User: The target is the ArnR1-like winged helix-turn-helix domain-containing protein from Methanothrix.

Target sequence: MKRNRNEIISEILRICIKGARKTKVVYQANLNFRTADPYLQLLIKNDLIVSSQGPHVVYKTTEKGMNLMKAIDQVHSTLAEYQDSLPTPTSA

Starting minibinder: MSLEEELARYEAKSAAASKRLEKILLDMIRESSGSNRKAAIELYDILMGEFSEETEELRRRFNQ

The two are predicted to dock like this:
């Protein structure tokens, strides 16, 4: 059940495509505030998300962030195909 | 086509996708500066490390 950080990063980028407050990110990515903050800061420092000024802070995925999200998703897709093609674990 | 050839094709597709991701991450490091470079390197380490571990796990299962 434990998600890799790659999946969490991709999911946060997806959630923020149309803009999201931190509470939406926490709920939709199934995180908590403690774990969400380091991810958001990492993504902001890499220009993958921007935060907007206003009555509430909104995080929005940049074009660079969408490009990275798609590359991550593509790797996940190929690994899932590879895993599905493997024989049973106890083969000779 | 043999099972071994089919699995090699899937592995090559995964490797190609990982190489494209790596290029994006390396370009981000090259274009970064200051404290942002440390963040770019951290992101590279997270993404490439976890995908490399997943690929090695799959390879080990195939060779059992």
């Amino acid at each position: 059940m434990k998600r890799n950080r790659n999946e969490i990063i991709s999911e946060i980028l997806r959630i923020c495509i149309k803009g999201a407050r931190k509470t939406k990110v926490v709920y939709q990515a199934n995180l908590n505030f403690r774990t969400a903050d380091p991810y958001l800061q990492l993504l902001i420092k890499n220009d993958l998300i921007v935060s907007s000024q206003g009555p509430h802070v909104v995080y929005k995925t940049t074009e660079k962030g969408m490009n990275l999200m798609k590359a991550i998703d593509q790797v996940h897709s190929t690994l899932a195909e590879y895993q599905d093609s493997l024989p049973t674990p106890t083969s000779a | 086509m043999s099972l071994e050839e089919e699995l090699a094709r899937y592995e090559a597709k995964s490797a190609a996708a990982s190489k494209r991701l790596e290029k994006i991450l390396l370009d981000m490091i090259r274009e970064s500066s200051g404290s942002n470079r440390k963040a770019a390197i951290e992101l590279y380490d997270i993404l490439m490390g976890e995908f490399s571990e997943e690929t090695e796990e799959l390879r080990r299962r195939f060779n059992q």

Expert: Every structure and effect discussed here is predicted, and none is measured.

User: Is a candidate with binder changes Ser18 to Phe and Ile46 to Thr an improvement or a regression?

Expert: A predicted regression, so the starting design remains the current lead. Phe18 only grazes target Val75, as serine does, and Thr46 still meets target Arg5, with less nonpolar surface. Binder Ser14 loses its hydrogen bond to target Thr78. Neither change can be blamed alone.

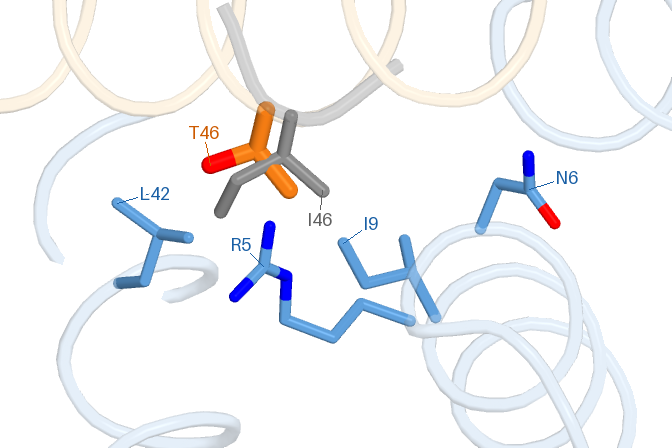
Ile46 to Thr, with the old side chain gray, the new one orange, and target Arg5, Asn6, Ile9 and Leu42 blue. The close-ups each come from a single predicted structure, whose polar contacts are dashed; the text follows the consensus of the predictions, so the two can differ.

User: Are Tyr10 to Lys and Ser14 to Ala deleterious to binding?

Expert: No, they are predicted to be advantageous, and both enter the current lead. On the first helix, Lys10 keeps contact with target Tyr82 and adds a hydrogen bond to Ser85. Ala14 trades a hydrogen bond to target Thr78 for packing against Thr78 and Leu79. Alanine favors helices and may suit this partly nonpolar patch.

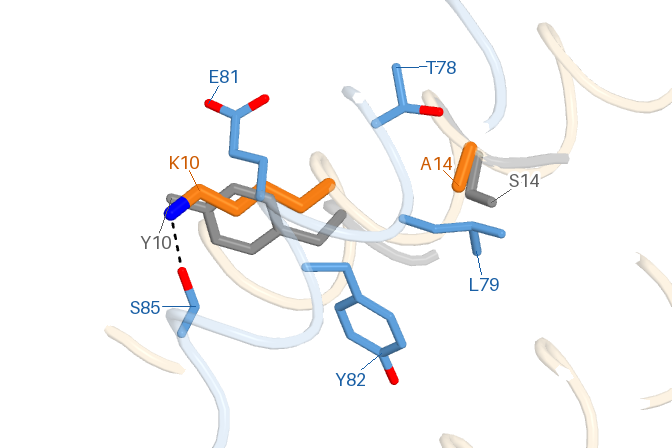
Tyr10 to Lys and Ser14 to Ala beside target Thr78, Leu79, Tyr82 and Ser85.

User: Any binding penalty from Ala39 to Tyr and Ala40 to Thr?

Expert: None predicted, and no bonus either, so neither is kept. On the second helix, Tyr39 reaches beyond target Lys45 to Gln41 and Leu42, and Thr40 adds a hydrogen bond to target Asn46. The backbone bonds to Asn46 persist, and the additions bring no evident benefit.

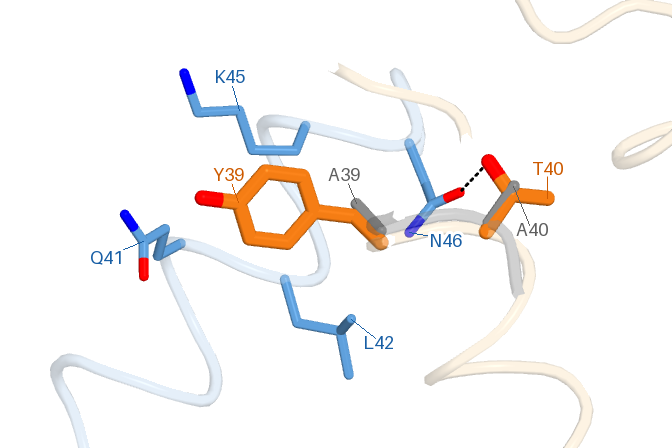
Ala39 to Tyr and Ala40 to Thr beside target Gln41, Leu42, Lys45 and Asn46.

User: Is Ala40 to Glu with Leu58 to Asn an improvement or a regression?

Expert: A computed regression, and both are dropped. Glu40 loses the backbone hydrogen bond to target Asn46. Leu58 lies against target Tyr82, Gln83 and Leu86, whereas polar Asn58 retains only Gln83. Either loss could be responsible.

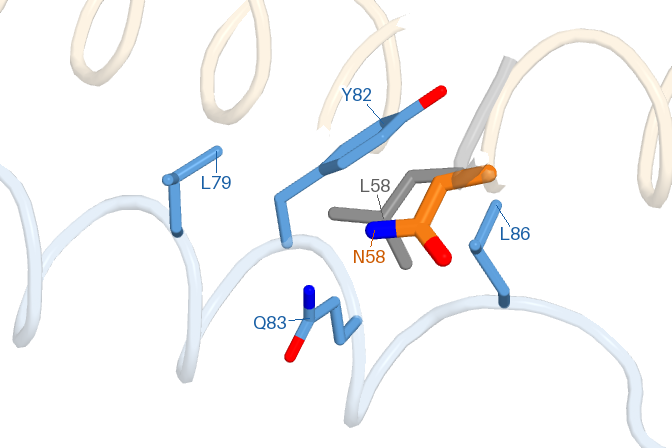
Leu58 to Asn among target Leu79, Tyr82, Gln83 and Leu86.

User: Is Glu50 to Gly deleterious?

Expert: No, it is predicted to be neutral, and Glu50 stays. Glycine gives up a salt bridge to target Arg5 and hydrogen bonds to Arg5 and Asn6. The contacts don't explain why that costs so little.

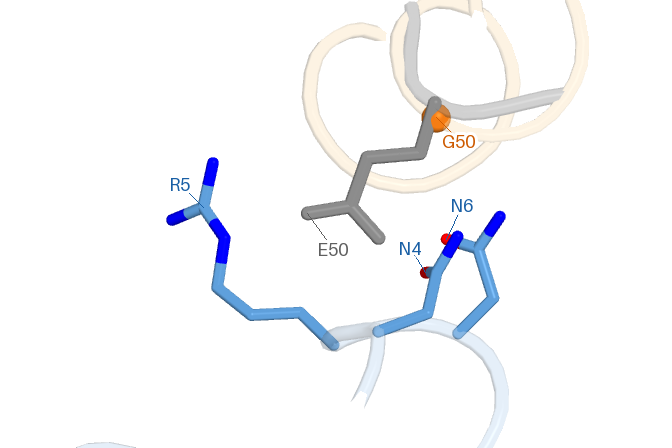
Glu50 to Gly near target Asn4, Arg5 and Asn6.

User: Any penalty from Ser18 to Ile?

Expert: None; it's a predicted bonus, and Ile18 joins the current lead. It rests against target Val75, which serine and phenylalanine only brush, so a branched hydrophobic side chain seems to fit. Elsewhere, binder Arg61 gains contacts with target Pro87 and Pro89, while contacts from binder Leu25 to target Leu68 and binder Phe51 to target Ile72 disappear.

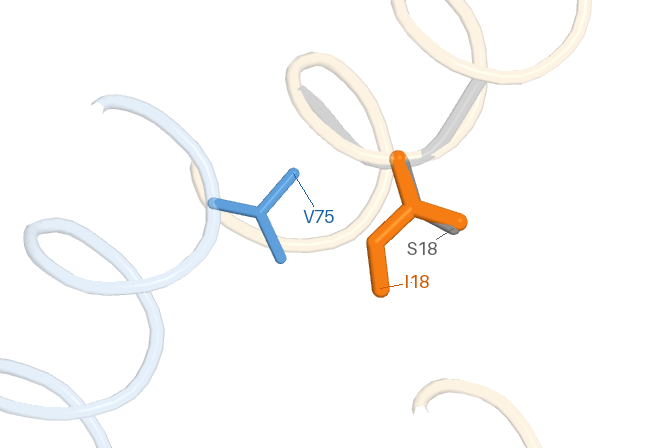
Ser18 to Ile beside target Val75.

User: Does Glu6 to Leu improve on the current lead or regress?

Expert: Neither; it is modelled on par and set aside. Glu6 hardly reaches target Ser85, and leucine finds no steady partner. Binder Lys10 swaps its hydrogen bond to target Ser85 for a salt bridge with Glu81.

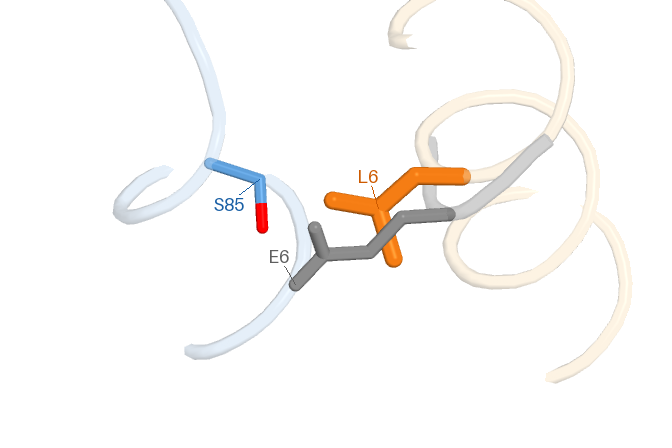
Glu6 to Leu near target Ser85.

User: Does Lys13 to Arg harm binding?

Expert: No, the prediction is neutral, so Lys13 remains. Lysine skims target Thr78, and arginine skims Thr78 and Glu81, keeping the same charge and adding little contact.

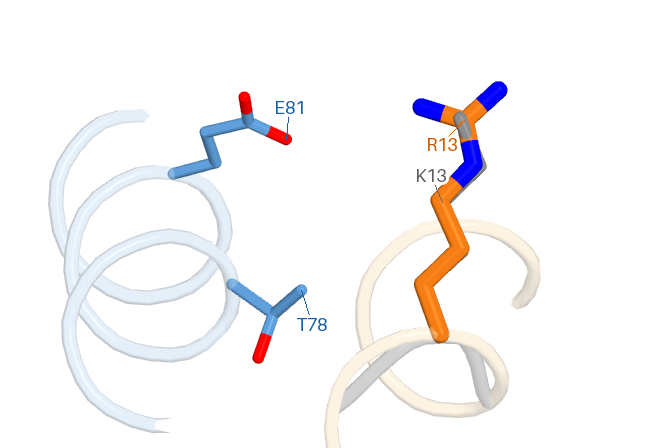
Lys13 to Arg near target Thr78 and Glu81.

User: Any penalty from Thr55 to Phe with Phe62 to Arg?

Expert: None; the pair is a computed bonus and is carried forward. Phe55 covers target Leu79 and Tyr82, where threonine scarcely meets Leu79. Arg62 keeps contact with target Leu86 and adds Tyr82. Fuller coverage around that tyrosine may help, though this candidate cannot separate the two changes.

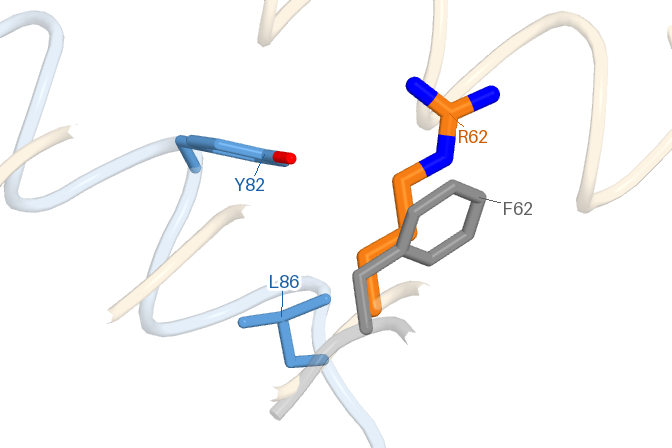
Phe62 to Arg beside target Tyr82 and Leu86.

User: Is Phe55 to Ser an improvement or a regression?

Expert: Neither; it is predicted on par, and Phe55 stays. Serine loses the ring's packing with target Leu79 and Tyr82, while binder Ala14 regains Leu79. The ring appears dispensable, suggesting that Arg62 matters more in the preceding gain.

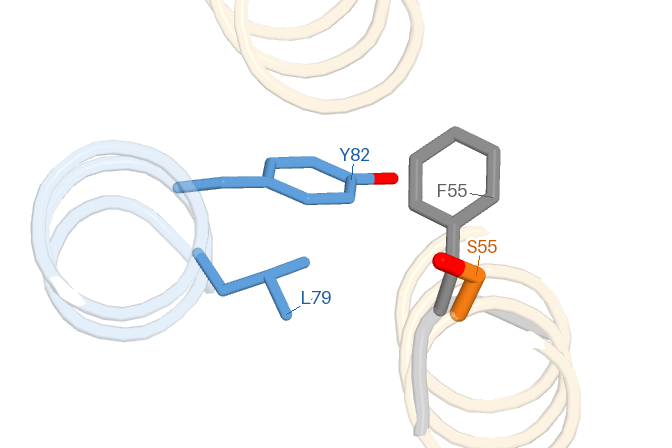
Phe55 to Ser beside target Leu79 and Tyr82.

User: Are Ala40 to Thr and Ile46 to Trp deleterious?

Expert: Yes, deleterious in the predictions, so both are discarded. Thr40 again adds a hydrogen bond to target Asn46, and Trp46 spreads from target Arg5 to Ile9, Tyr39 and Leu42. However, binder Met28 loses target Asn46 and Leu48. Since Thr40 also appears in a neutral pair, tryptophan's bulk is the likelier cause, perhaps by shifting nearby packing.

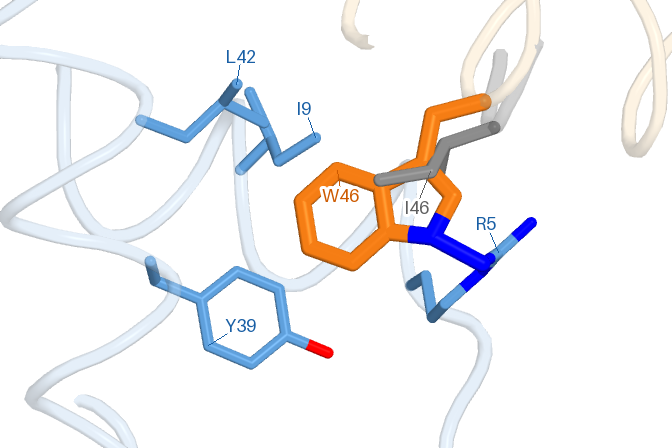
Ile46 to Trp among target Arg5, Ile9, Tyr39 and Leu42.

User: Any penalty from Leu47 to Met?

Expert: None expected, and no bonus either, so Leu47 stays. Methionine, similarly hydrophobic, meets the same target residues, Asn6, Leu68 and Ile72. An added backbone hydrogen bond to Asn6 makes no apparent difference.

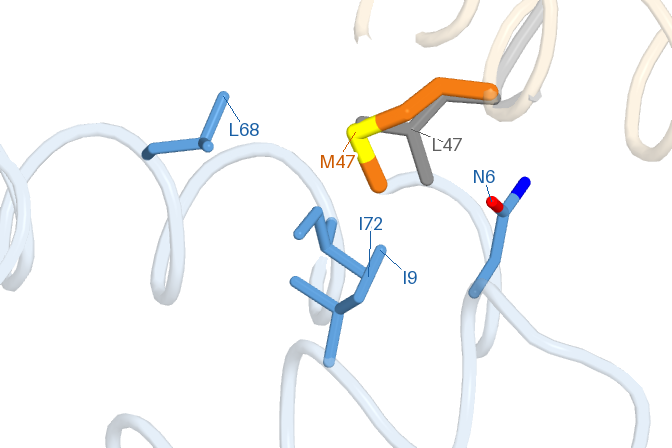
Leu47 to Met among target Asn6, Ile9, Leu68 and Ile72.

User: Is Lys10 to Asp with Ala14 to Leu a step forward or back?

Expert: Neither; it is computed on par and not kept. Asp10 preserves the hydrogen bond to target Ser85 but puts a negative charge near Glu81. Leu14 extends from target Thr78 to Leu79 and Tyr82. Repulsion and extra packing may cancel, or both may matter little.

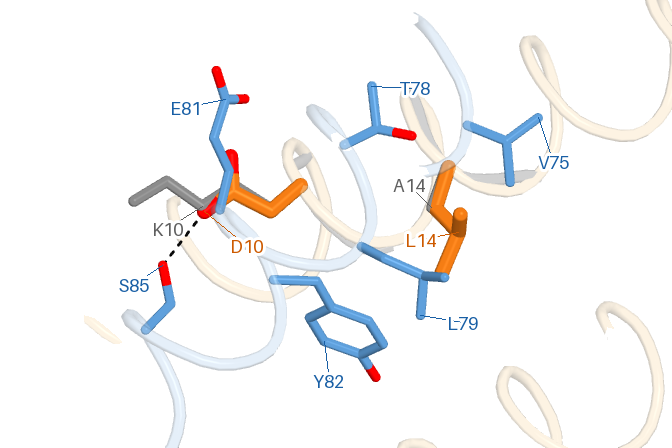
Lys10 to Asp and Ala14 to Leu beside target Thr78, Leu79, Glu81, Tyr82 and Ser85.

User: Are Glu11 to Asp and Arg61 to Val deleterious?

Expert: No, they are modelled as neutral, and the current lead stands. The shorter Asp11 still touches and hydrogen-bonds to target Tyr82, and Val61 takes over arginine's contact with target Leu86.

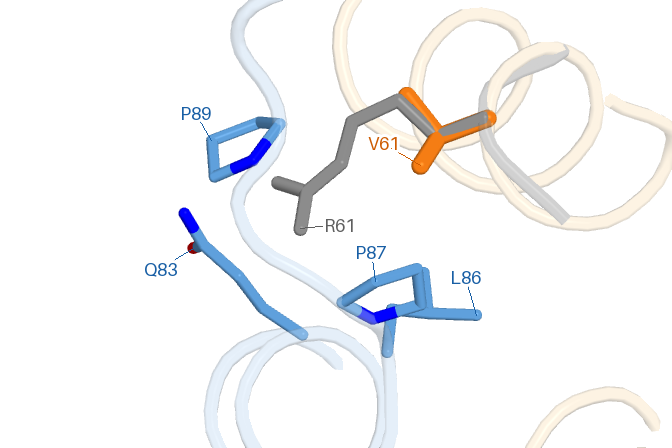
Arg61 to Val near target Gln83, Leu86, Pro87 and Pro89.

User: Any penalty from Glu6 to Arg and Leu47 to Phe?

Expert: None predicted, nor any bonus, so neither is adopted. Arg6 has no stable target contact. Phe47 keeps target Asn6 and Ile72 and exchanges Leu68 for Ile9, plausibly an even hydrophobic trade.

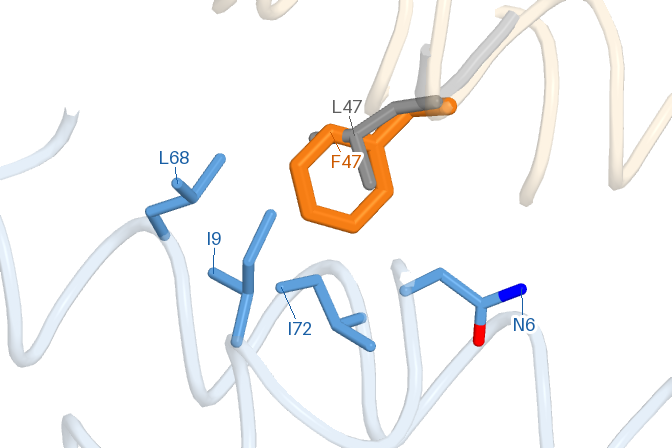
Leu47 to Phe among target Asn6, Ile9, Leu68 and Ile72.

User: Is Arg61 to Lys an improvement or a regression?

Expert: Neither; predicted binding is on par, and Arg61 stays. Lysine keeps the charge but largely withdraws from target Leu86, suggesting that this contact contributes little.

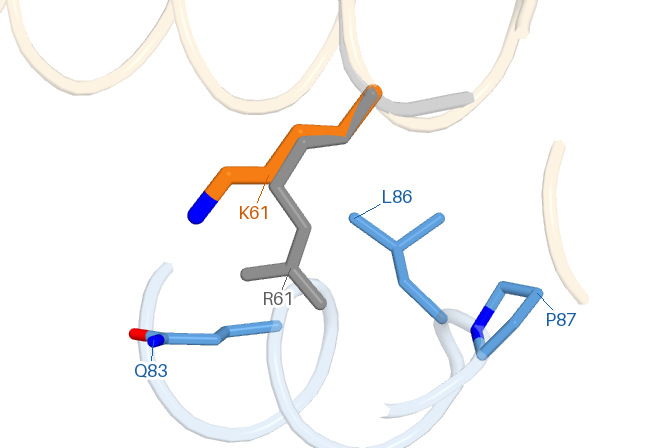
Arg61 to Lys near target Gln83, Leu86 and Pro87.

User: Which design is best overall, and what does this target want?

Expert: The best combines Tyr10 to Lys, Ser14 to Ala, Ser18 to Ile, Thr55 to Phe and Phe62 to Arg. It is predicted to bind far better than the start, with a confidently modelled interface.

Final sequence: MSLEEELARKEAKAAAAIKRLEKILLDMIRESSGSNRKAAIELYDILMGEFSEEFEELRRRRNQ

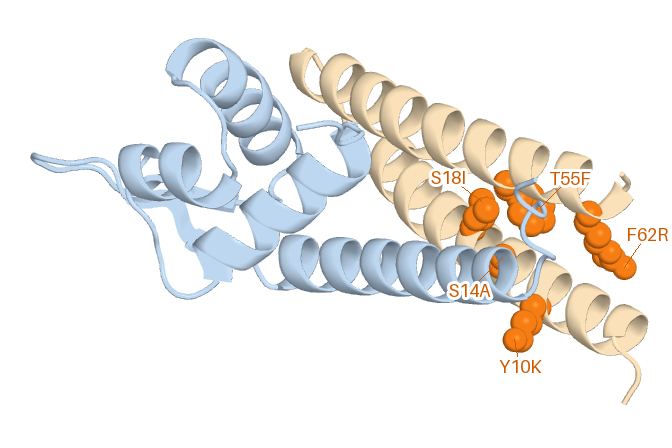
The final complex, with the target pale blue, the binder pale orange and side chains that differ from the start as orange spheres.

The predictions favor nonpolar coverage of the target's Val75, Thr78, Leu79, Tyr82 and Leu86. On the binder, that means branched Ile18, nonpolar Ala14 paired with a hydrogen-bonding residue at 10, and probably hydrophobic Leu58 and long Arg62. Binder Leu47 and Phe51 extend the hydrophobic face to target Ile72, and the backbone at binder 39 and 40 bonds to target Asn46.

Binder positions 6, 13, 47, 50, 55 and 61 tolerate the alternatives tried. The predictions disfavor candidates carrying Thr or Trp in place of Ile46, Phe at 18, or Glu40 with Asn58, although each comes from a paired change. Extra contacts alone do not reliably improve predicted binding.